Engineer: The target is a PD(D/E)XK endonuclease domain-containing protein: MSYDPAIVGRYGKLVELWATDRYPLTLDYPVVDGLKFDASDEDGRPWDVKGSMVNGVRPTFKFWEDQHETLADADGGYALVWYRAEGREITVVSSRTVHARDLEITNWTNPGETHYRSHSQEAQISAERIRT
The starting minibinder is: QAVKLNIDGGMPLFKKLEKLQKARRKARRMLEELEKKDESNEEEREALKKFIKKLRKIFKKMKKEFFREVSSNRDESREQ

The predicted pose of the binder on its target:
């Protein structure tokens, strides 16, 4: 099944609003070392909100090496949200936070040359691995 | 218990939240620029800090209202 990009974009915005309400994060879009993130914690550290759609596929989260290294250096992290989507409604199934320093990523690869973030390596990690 | 959110509900509030987010970001950038300057601007910095605090309070309140509008589990006491 193929999802409309505009609708998926709305899922992402809802996830950002939900996660920064659920956790002590402020959705203020900080810039650190030239990179934009979604939120700041109570100590001013940067955090990124990521959603994973769990419909009919094994859920993963995608990470970018430049962002991950910046978050780790700043002692920030990720707010991760597992959600199910049914047209114009999402159901938040699970969520957690994790500091970037606590999330070891070793499978960095180059994205395709036409990808909007082709200047940074990427990695996808199974959501099941992260839950533990 | 799973939390259900409708992406079409609360669209006027969603648009207001987006505008407020832009205003909050602009205000923070302005404060950062004032803090970089080597000149006396304490009154402007304090006024901007108060404005940013007010924007945060408004954003938080409006976000709560937004989630009331998009939640499929909205308060049912209103219908009794």
């Amino acid at each position: 099944m193929s999802y409309d990009p505009a609708i998926v974009g709305r899922y992402g915005k809802l996830v950002e609003l939900w996660a920064t309400d659920r956790y002590p994060l402020t959705l203020d879009y900080p810039v650190v070392d030239g990179l934009k993130f979604d939120a700041s914690d109570e100590d001013g550290r940067p955090w990124d909100v990521k959603g994973s759609m769990v419909n009919g596929v094994r859920p993963t989260f995608k990470f970018w090496e430049d962002q991950h290294e910046t978050l780790a250096d700043a002692d920030g992290g990720y707010a991760l949200v597992w959600y199910r989507a049914e047209g114009r409604e999402i159901t938040v199934v699970s969520s957690r936070t994790v500091h970037a320093r606590d999330l070891e990523i070793t499978n960095w690869t180059n994205p395709g040359e036409t990808h909007y973030r082709s200047h940074s390596q990427e990695a996808q990690i199974s959501a099941e691995r992260i839950r533990t | 218990q799973a939390v259900k959110l409708n992406i079409d509900g609360g669209m006027p509030l969603f648009k207001k939240l987006e505008k407020l987010q832009k205003a909050r970001r602009k205000a923070r950038r302005m404060l950062e620029e004032l803090e970089k300057k080597d000149e006396s601007n304490e009154e402007e910095r304090e006024a901007l800090k108060k404005f940013i605090k007010k924007l945060r309070k408004i954003f938080k309140k409006m976000k709560k209202e937004f989630f009331r509008e998009v939640s499929s589990n909205r308060d049912e006491s209103r219908e009794q």

Analyst: Every structure and binding effect here is computed, not measured.

Engineer: The first mutant has arginine in place of the binder's Ile7 and methionine in place of Phe67. Ile7 touches the target's Arg10, Tyr11, Leu14 and Arg88, and Phe67 its Leu17, Trp18 and Asp21. Does it bind less or more avidly?

Analyst: Less avidly, by prediction, and with no reliable pose. Arginine beside two target arginines could be repelled, but methionine may also contribute. The starting design remains our template, the best so far.

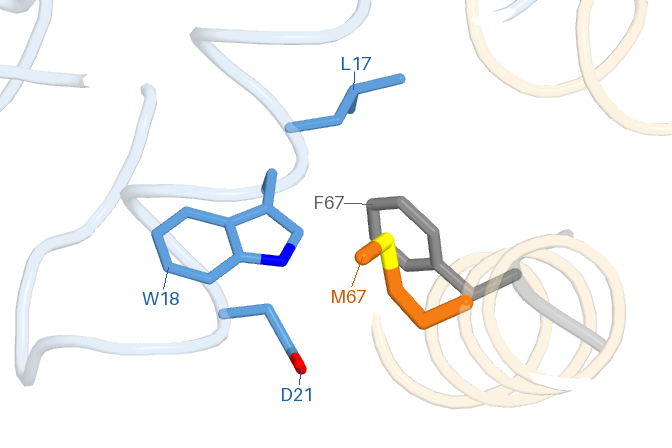
Methionine in place of Phe67 near the target's Leu17, Trp18 and Asp21, with the old side chain gray, the new orange and target residues blue. Dashes in these pictures mark polar contacts in a single prediction; some don't hold up in repeat predictions, and the text doesn't count them.

Engineer: Take leucine in place of that same Ile7, and glutamate in place of Gln21, which hydrogen-bonds to the target's Tyr29. Gain or loss?

Analyst: A predicted gain, so both enter the template. Leucine keeps a backbone hydrogen bond to the target's Arg88 and touches its Ile7, Leu14 and Ile90. Glutamate keeps the Tyr29 bond and adds a salt bridge to the target's Lys13, despite lying near its Glu16. Either hydrophobic fit or charge pairing could be responsible.

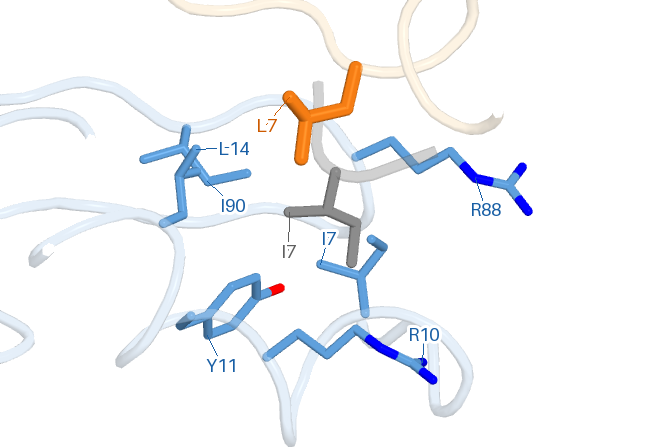
Leucine in place of Ile7, with the target's Ile7, Leu14, Arg88 and Ile90.

Engineer: Suppose the template acquires leucine in place of Phe14 and glutamate in place of Lys60. Phe14 rests against the target's Arg10, Lys13, Leu14 and Leu17, while Lys60 has no lasting contact. Which way does binding move?

Analyst: Upward, the predictions say, and both are kept. Leucine touches just the target's Arg10 and Leu14, and glutamate grazes its Thr26 and Leu27. Those contacts don't explain the improvement.

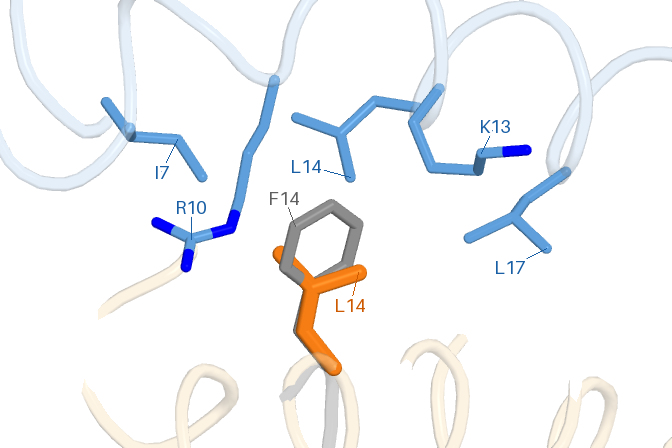
Leucine in place of Phe14, with the target's Arg10, Lys13, Leu14 and Leu17.

Engineer: What's the verdict on aspartate in place of Glu18 and arginine in place of Lys64? The old residues form salt bridges with the target's Arg10 and Asp21, respectively.

Analyst: Strongly unfavourable for predicted binding, with no dependable pose. Both charges are preserved, so geometry may matter: aspartate has less reach, and arginine has a bulkier tip.

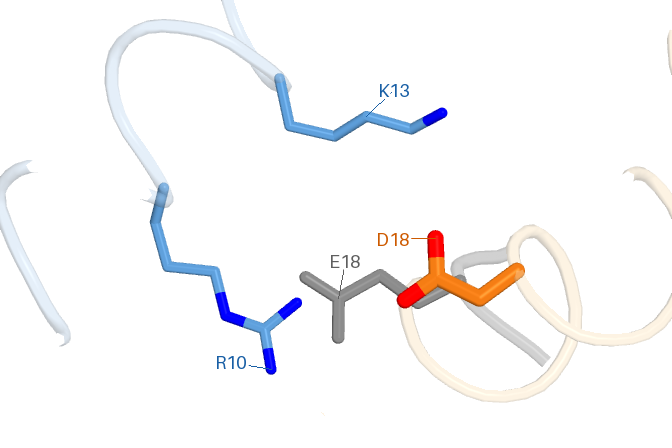
Aspartate in place of Glu18, near the target's Arg10 and Lys13.

Engineer: Next come histidine in place of Gln1, which skims the target's Val92 and Val93, and isoleucine in place of Arg56, which lies against its Thr26. Less avid or more?

Analyst: Less avid, as modelled. Histidine skims the same valines, isoleucine only brushes the target's Thr26 and Asp28, and the binder's Arg25 loses touch with the target's Tyr29. These small shifts offer no clear cause.

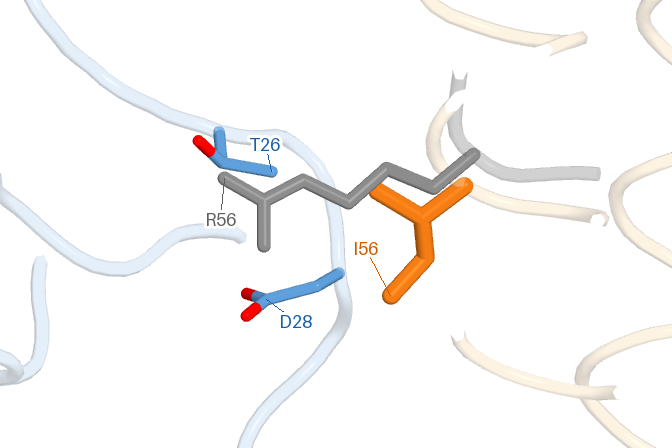
Isoleucine in place of Arg56, beside the target's Thr26 and Asp28.

Engineer: Is it a gain or a loss with isoleucine in place of Val3 and glutamine in place of Asp8? Val3 bonds backbone to backbone with the target's Val92, and Asp8 forms a salt bridge with its Arg88.

Analyst: Seemingly a wash for predicted binding, so the template stands. The backbone bond survives, as it needs no particular side chain. Glutamine gives up the salt bridge, which suggests that this pairing is dispensable, unless isoleucine compensates.

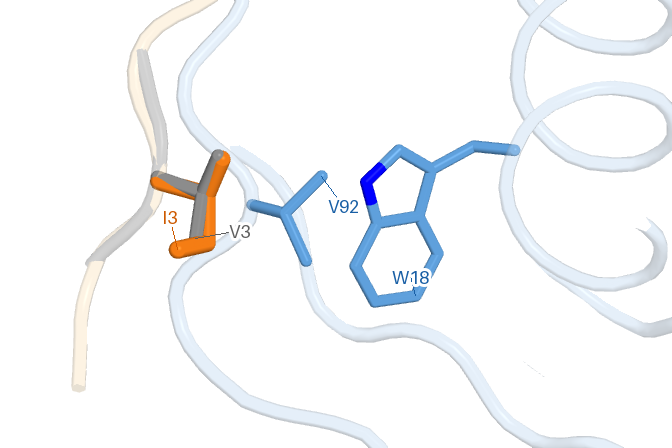
Isoleucine in place of Val3, with the target's Trp18 and Val92.

Engineer: Imagine isoleucine in place of the binder's Leu14, which touches the target's Arg10 and Leu14, and leucine in place of Lys63. That lysine lies along the target's Leu17 and Asp21 and hydrogen-bonds to its Thr20. Where does binding go?

Analyst: Far downward in the prediction, and no convincing pose emerges. Leucine cannot make lysine's side-chain hydrogen bonds, and isoleucine, branched near the backbone, may sit poorly in the binder's first helix. Either could be costly.

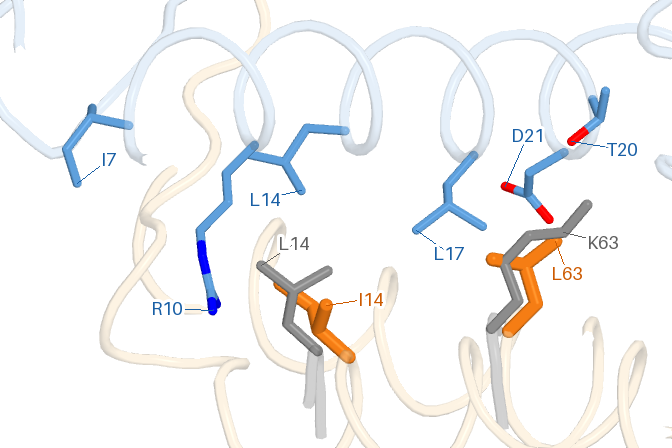
Leucine in place of Lys63 and isoleucine in place of Leu14, with the target's Arg10, Leu14, Leu17, Thr20 and Asp21.

Engineer: And the verdict on glutamate in place of Ala2, with threonine in place of Arg56? Ala2 lightly contacts the target's Thr91, Val92 and Val93, and Arg56 still meets its Thr26.

Analyst: Favourable: computed binding improves, and both carry forward. Glutamate forms a salt bridge with the target's Arg84 and lies against its Thr91. Threonine hardly reaches Thr26, but the binder's Glu60 now settles against it and hydrogen-bonds to the backbone of the target's Leu27. Either new polar contact could account for the gain.

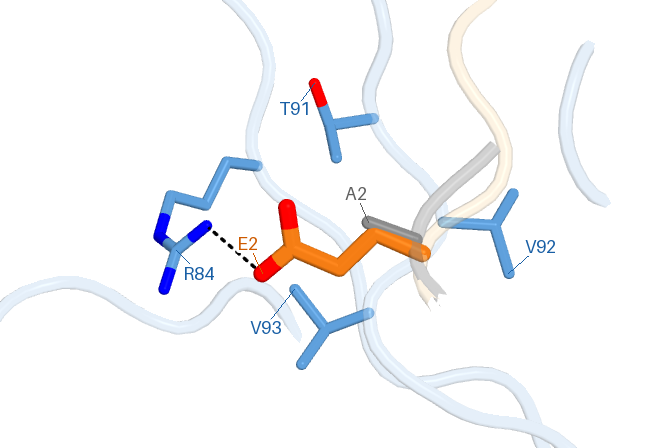
Glutamate in place of Ala2, with the target's Arg84, Thr91, Val92 and Val93.

Engineer: With those contacts present, consider aspartate in place of Glu2 and lysine in place of Glu60. Does that mutant bind less or more avidly?

Analyst: It is expected to bind less avidly. The residues still touch the target's Thr91 and Thr26, but the Arg84 bridge and Leu27 bond both vanish. Aspartate is probably too short, and lysine cannot accept a hydrogen bond from a backbone amide.

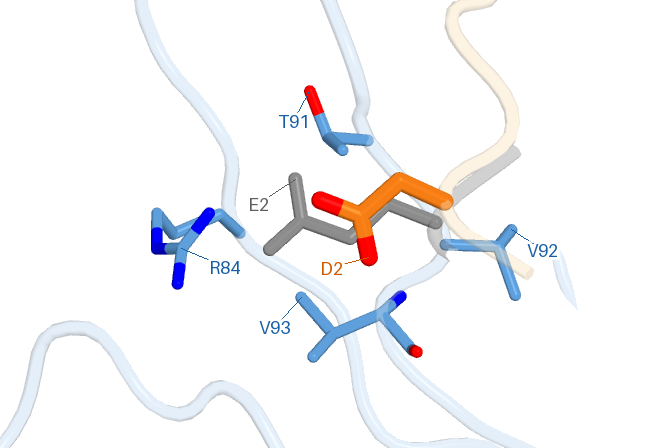
Aspartate in place of Glu2, with the target's Arg84 and Thr91.

Engineer: What about only isoleucine in place of Phe67, which sits against the target's Leu17, Trp18 and Asp21? Gain or loss?

Analyst: A computed gain, and this mutation joins the template. Isoleucine touches the same residues. The binder's Leu17 and Phe66 now meet the target's Leu17, and its Lys63 bonds to the backbone of the target's Leu25, though some contacts with the target's Ile7 and Leu14 fade. A compact, branched side chain may let the helices seat better. The earlier methionine came paired with arginine, so its own effect is unknown.

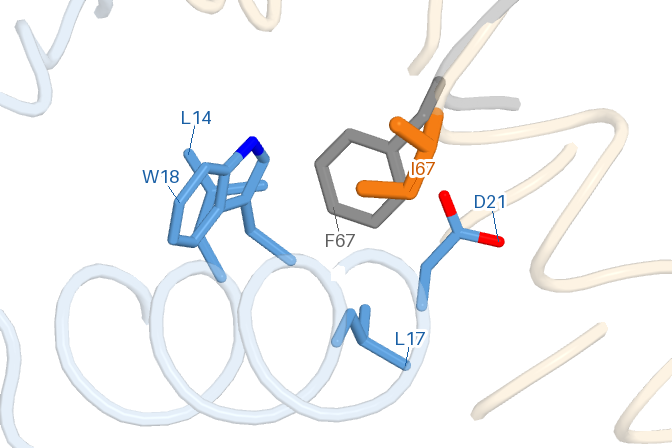
Isoleucine in place of Phe67, with the target's Leu14, Leu17, Trp18 and Asp21.

Engineer: Say we have tyrosine in place of Leu7 and lysine in place of Arg28. Leu7 contacts the target's Leu14 and Arg88, and Arg28 bonds to the backbone of its Asp28. Which direction does binding take?

Analyst: Probably neither; the prediction stays flat and the template is unchanged. Tyrosine keeps leucine's contacts and adds the target's Arg10, while lysine preserves the backbone bond. The site around the binder's position 7 apparently has room for a ring.

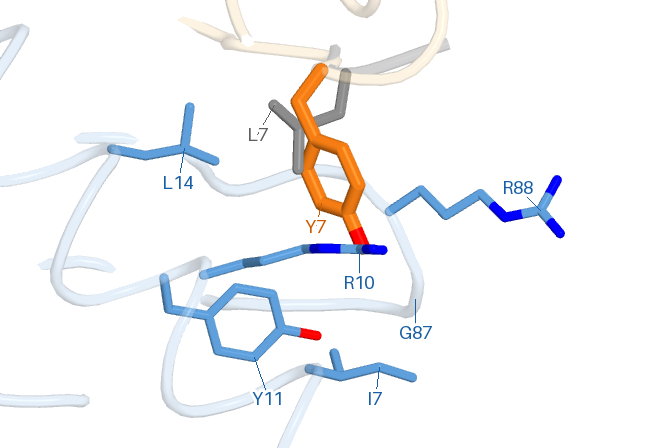
Tyrosine in place of Leu7, with the target's Arg10, Leu14 and Arg88.

Engineer: What's the verdict on phenylalanine in place of the binder's Leu17, which touches the target's Leu17, plus asparagine in place of Arg25, which has no persistent contact?

Analyst: Unfavourable, with weaker predicted binding. Phenylalanine meets the same leucine and asparagine makes no stable contact. The ring may be too bulky, but this pair alone cannot show that.

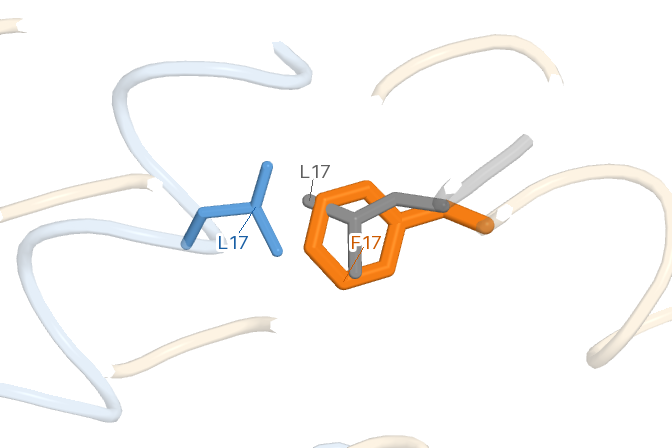
Phenylalanine in place of the binder's Leu17, facing the target's Leu17.

Engineer: Then there's leucine in place of Val3 and glutamine in place of Leu7. The old residues make backbone bonds to the target's Val92 and Arg88, and Leu7 also touches its Leu14. Less or more avid?

Analyst: Less avid, computationally. Both backbone bonds persist, leucine reaches the target's Trp18, and glutamine adds a hydrogen bond to the backbone of its Ile7. Perhaps a polar amide beside the target's Leu14 costs more than that bond returns, though the new leucine could also be responsible.

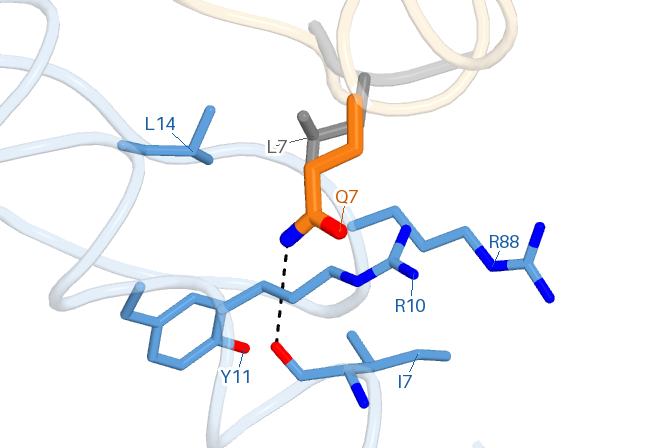
Glutamine in place of Leu7, with the target's Ile7, Leu14 and Arg88.

Engineer: Now isoleucine in place of Leu5 and phenylalanine in place of Lys63. Leu5 nestles among the target's Leu14, Trp18 and Ile90, and Lys63 hydrogen-bonds to its Thr20 and Leu25. Gain or loss?

Analyst: A large predicted loss, without a trustworthy pose. Both mutants that make position 63 hydrophobic fare very badly, which points to lysine's hydrogen bonds. Each carries a second mutation, however, and here isoleucine may fit Leu5's site poorly.

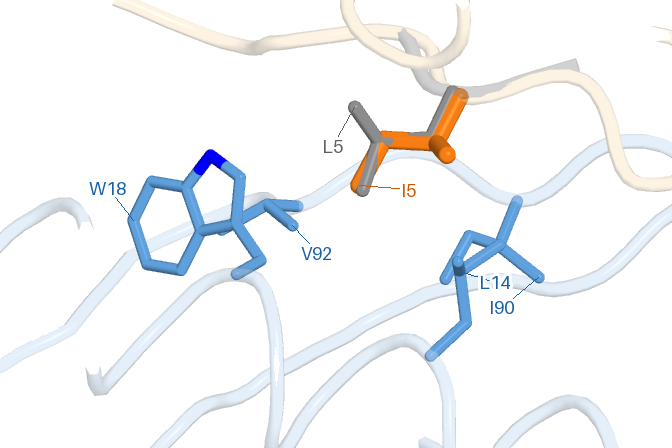
Isoleucine in place of Leu5, with the target's Leu14, Trp18, Ile90 and Val92.

Engineer: If the template takes only phenylalanine in place of Leu17, opposite the target's Leu17, where does binding move?

Analyst: Downward, as modelled. The contact remains, so the ring's size or shape is the likely trouble. This mutation suffices to lower predicted binding without the asparagine at position 25.

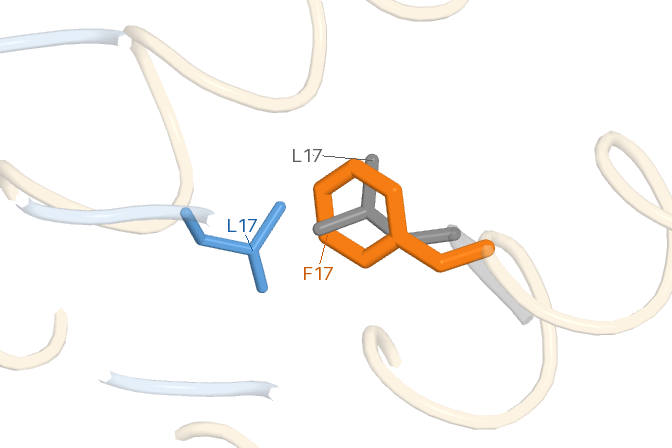
Phenylalanine alone in place of the binder's Leu17, beside the target's Leu17.

Engineer: Your verdict on valine in place of Arg28 and asparagine in place of Glu60? The old side chains bond to the target's backbone at Asp28 and Leu27, respectively.

Analyst: Unfavourable: predicted binding weakens. Valine has no regular partner, and asparagine only grazes the target's Thr26. Both bonds disappear, probably because valine has no side-chain donor and asparagine lacks the reach.

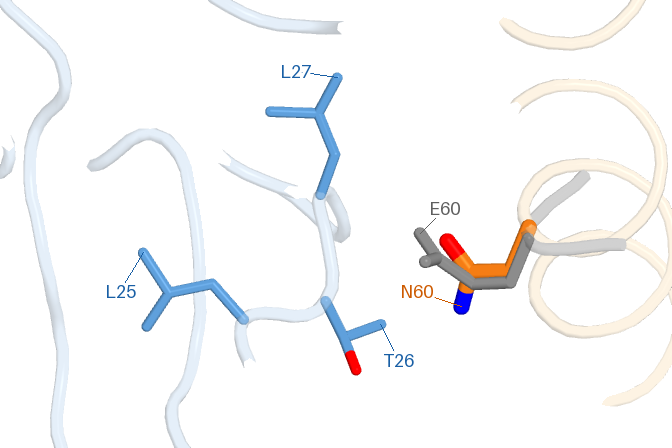
Asparagine in place of Glu60, near the target's Leu25, Thr26 and Leu27.

Engineer: Consider serine in place of Lys4, which brushes the target's Glu89, Ile90 and Thr91, and aspartate in place of Leu5, from that Leu14, Trp18 and Ile90 site. Less or more avid?

Analyst: Much less avid, by prediction. Neither new residue holds a contact, and the binder's Glu2 and Val3 also lose their partners. A charge in that hydrophobic site plausibly dislodges the binder's strand, although serine's share is unresolved.

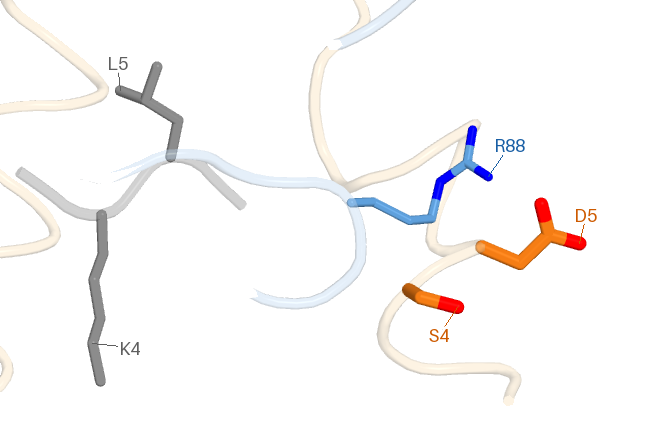
Aspartate in place of Leu5 and serine in place of Lys4, with the old binder laid onto the new pose and the target's Arg88 drawn.

Engineer: Is lysine in place of Glu2, with methionine in place of Phe66, a gain or a loss? Glu2 pairs with the target's Arg84 and touches its Thr91, while Phe66 covers its Leu14 and Leu17.

Analyst: A predicted loss. Methionine keeps both leucine contacts and lysine still touches Thr91, but the salt bridge goes. As with aspartate, losing that bridge is a plausible cause, though neither position 2 mutation appears alone.

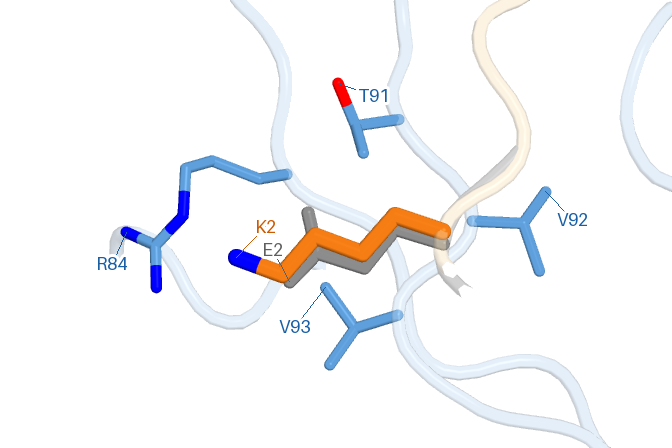
Lysine in place of Glu2, with the target's Arg84 and Thr91.

Engineer: Which design comes out best overall?

Analyst: The template carrying Glu2, Leu7, Leu14, Glu21, Thr56, Glu60 and Ile67. Its modelled interface is confident, and its predicted binding is far better than the start's. Its sequence is: QEVKLNLDGGMPLLKKLEKLEKARRKARRMLEELEKKDESNEEEREALKKFIKKLTKIFEKMKKEFIREVSSNRDESREQ

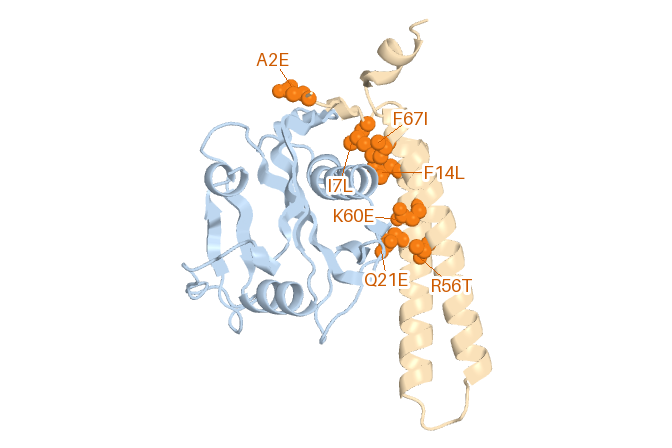
The final complex, with the target pale blue, the binder pale orange and side chains that differ from the start as orange spheres.

Engineer: What does this target want from a binder?

Analyst: The predictions favor a strand and loop whose positions 3, 5 and 7 make backbone bonds to the target's Val92, Ile90 and Arg88. They favor leucine at 5, and leucine or tyrosine at 7. Over the target's Leu14, Leu17 and Trp18, they favor hydrophobic helix residues: the binder's Leu17, Phe59, Phe66 and Ile67. The clearest evidence is at 17 and 67, where single mutations show aliphatic side chains outperforming phenylalanine.

Around that core, they favor long polar side chains: the binder's Glu2 for the target's Arg84, Glu18 for Arg10, Glu60 for the Leu27 backbone, Lys63 for Thr20 and Leu25, and arginine or lysine at 28 for the Asp28 backbone. Paired mutations suggest, less firmly, avoiding shortened glutamates, a positive charge at 2, 7 or 60, a charge at 5, and a hydrophobic replacement for Lys63.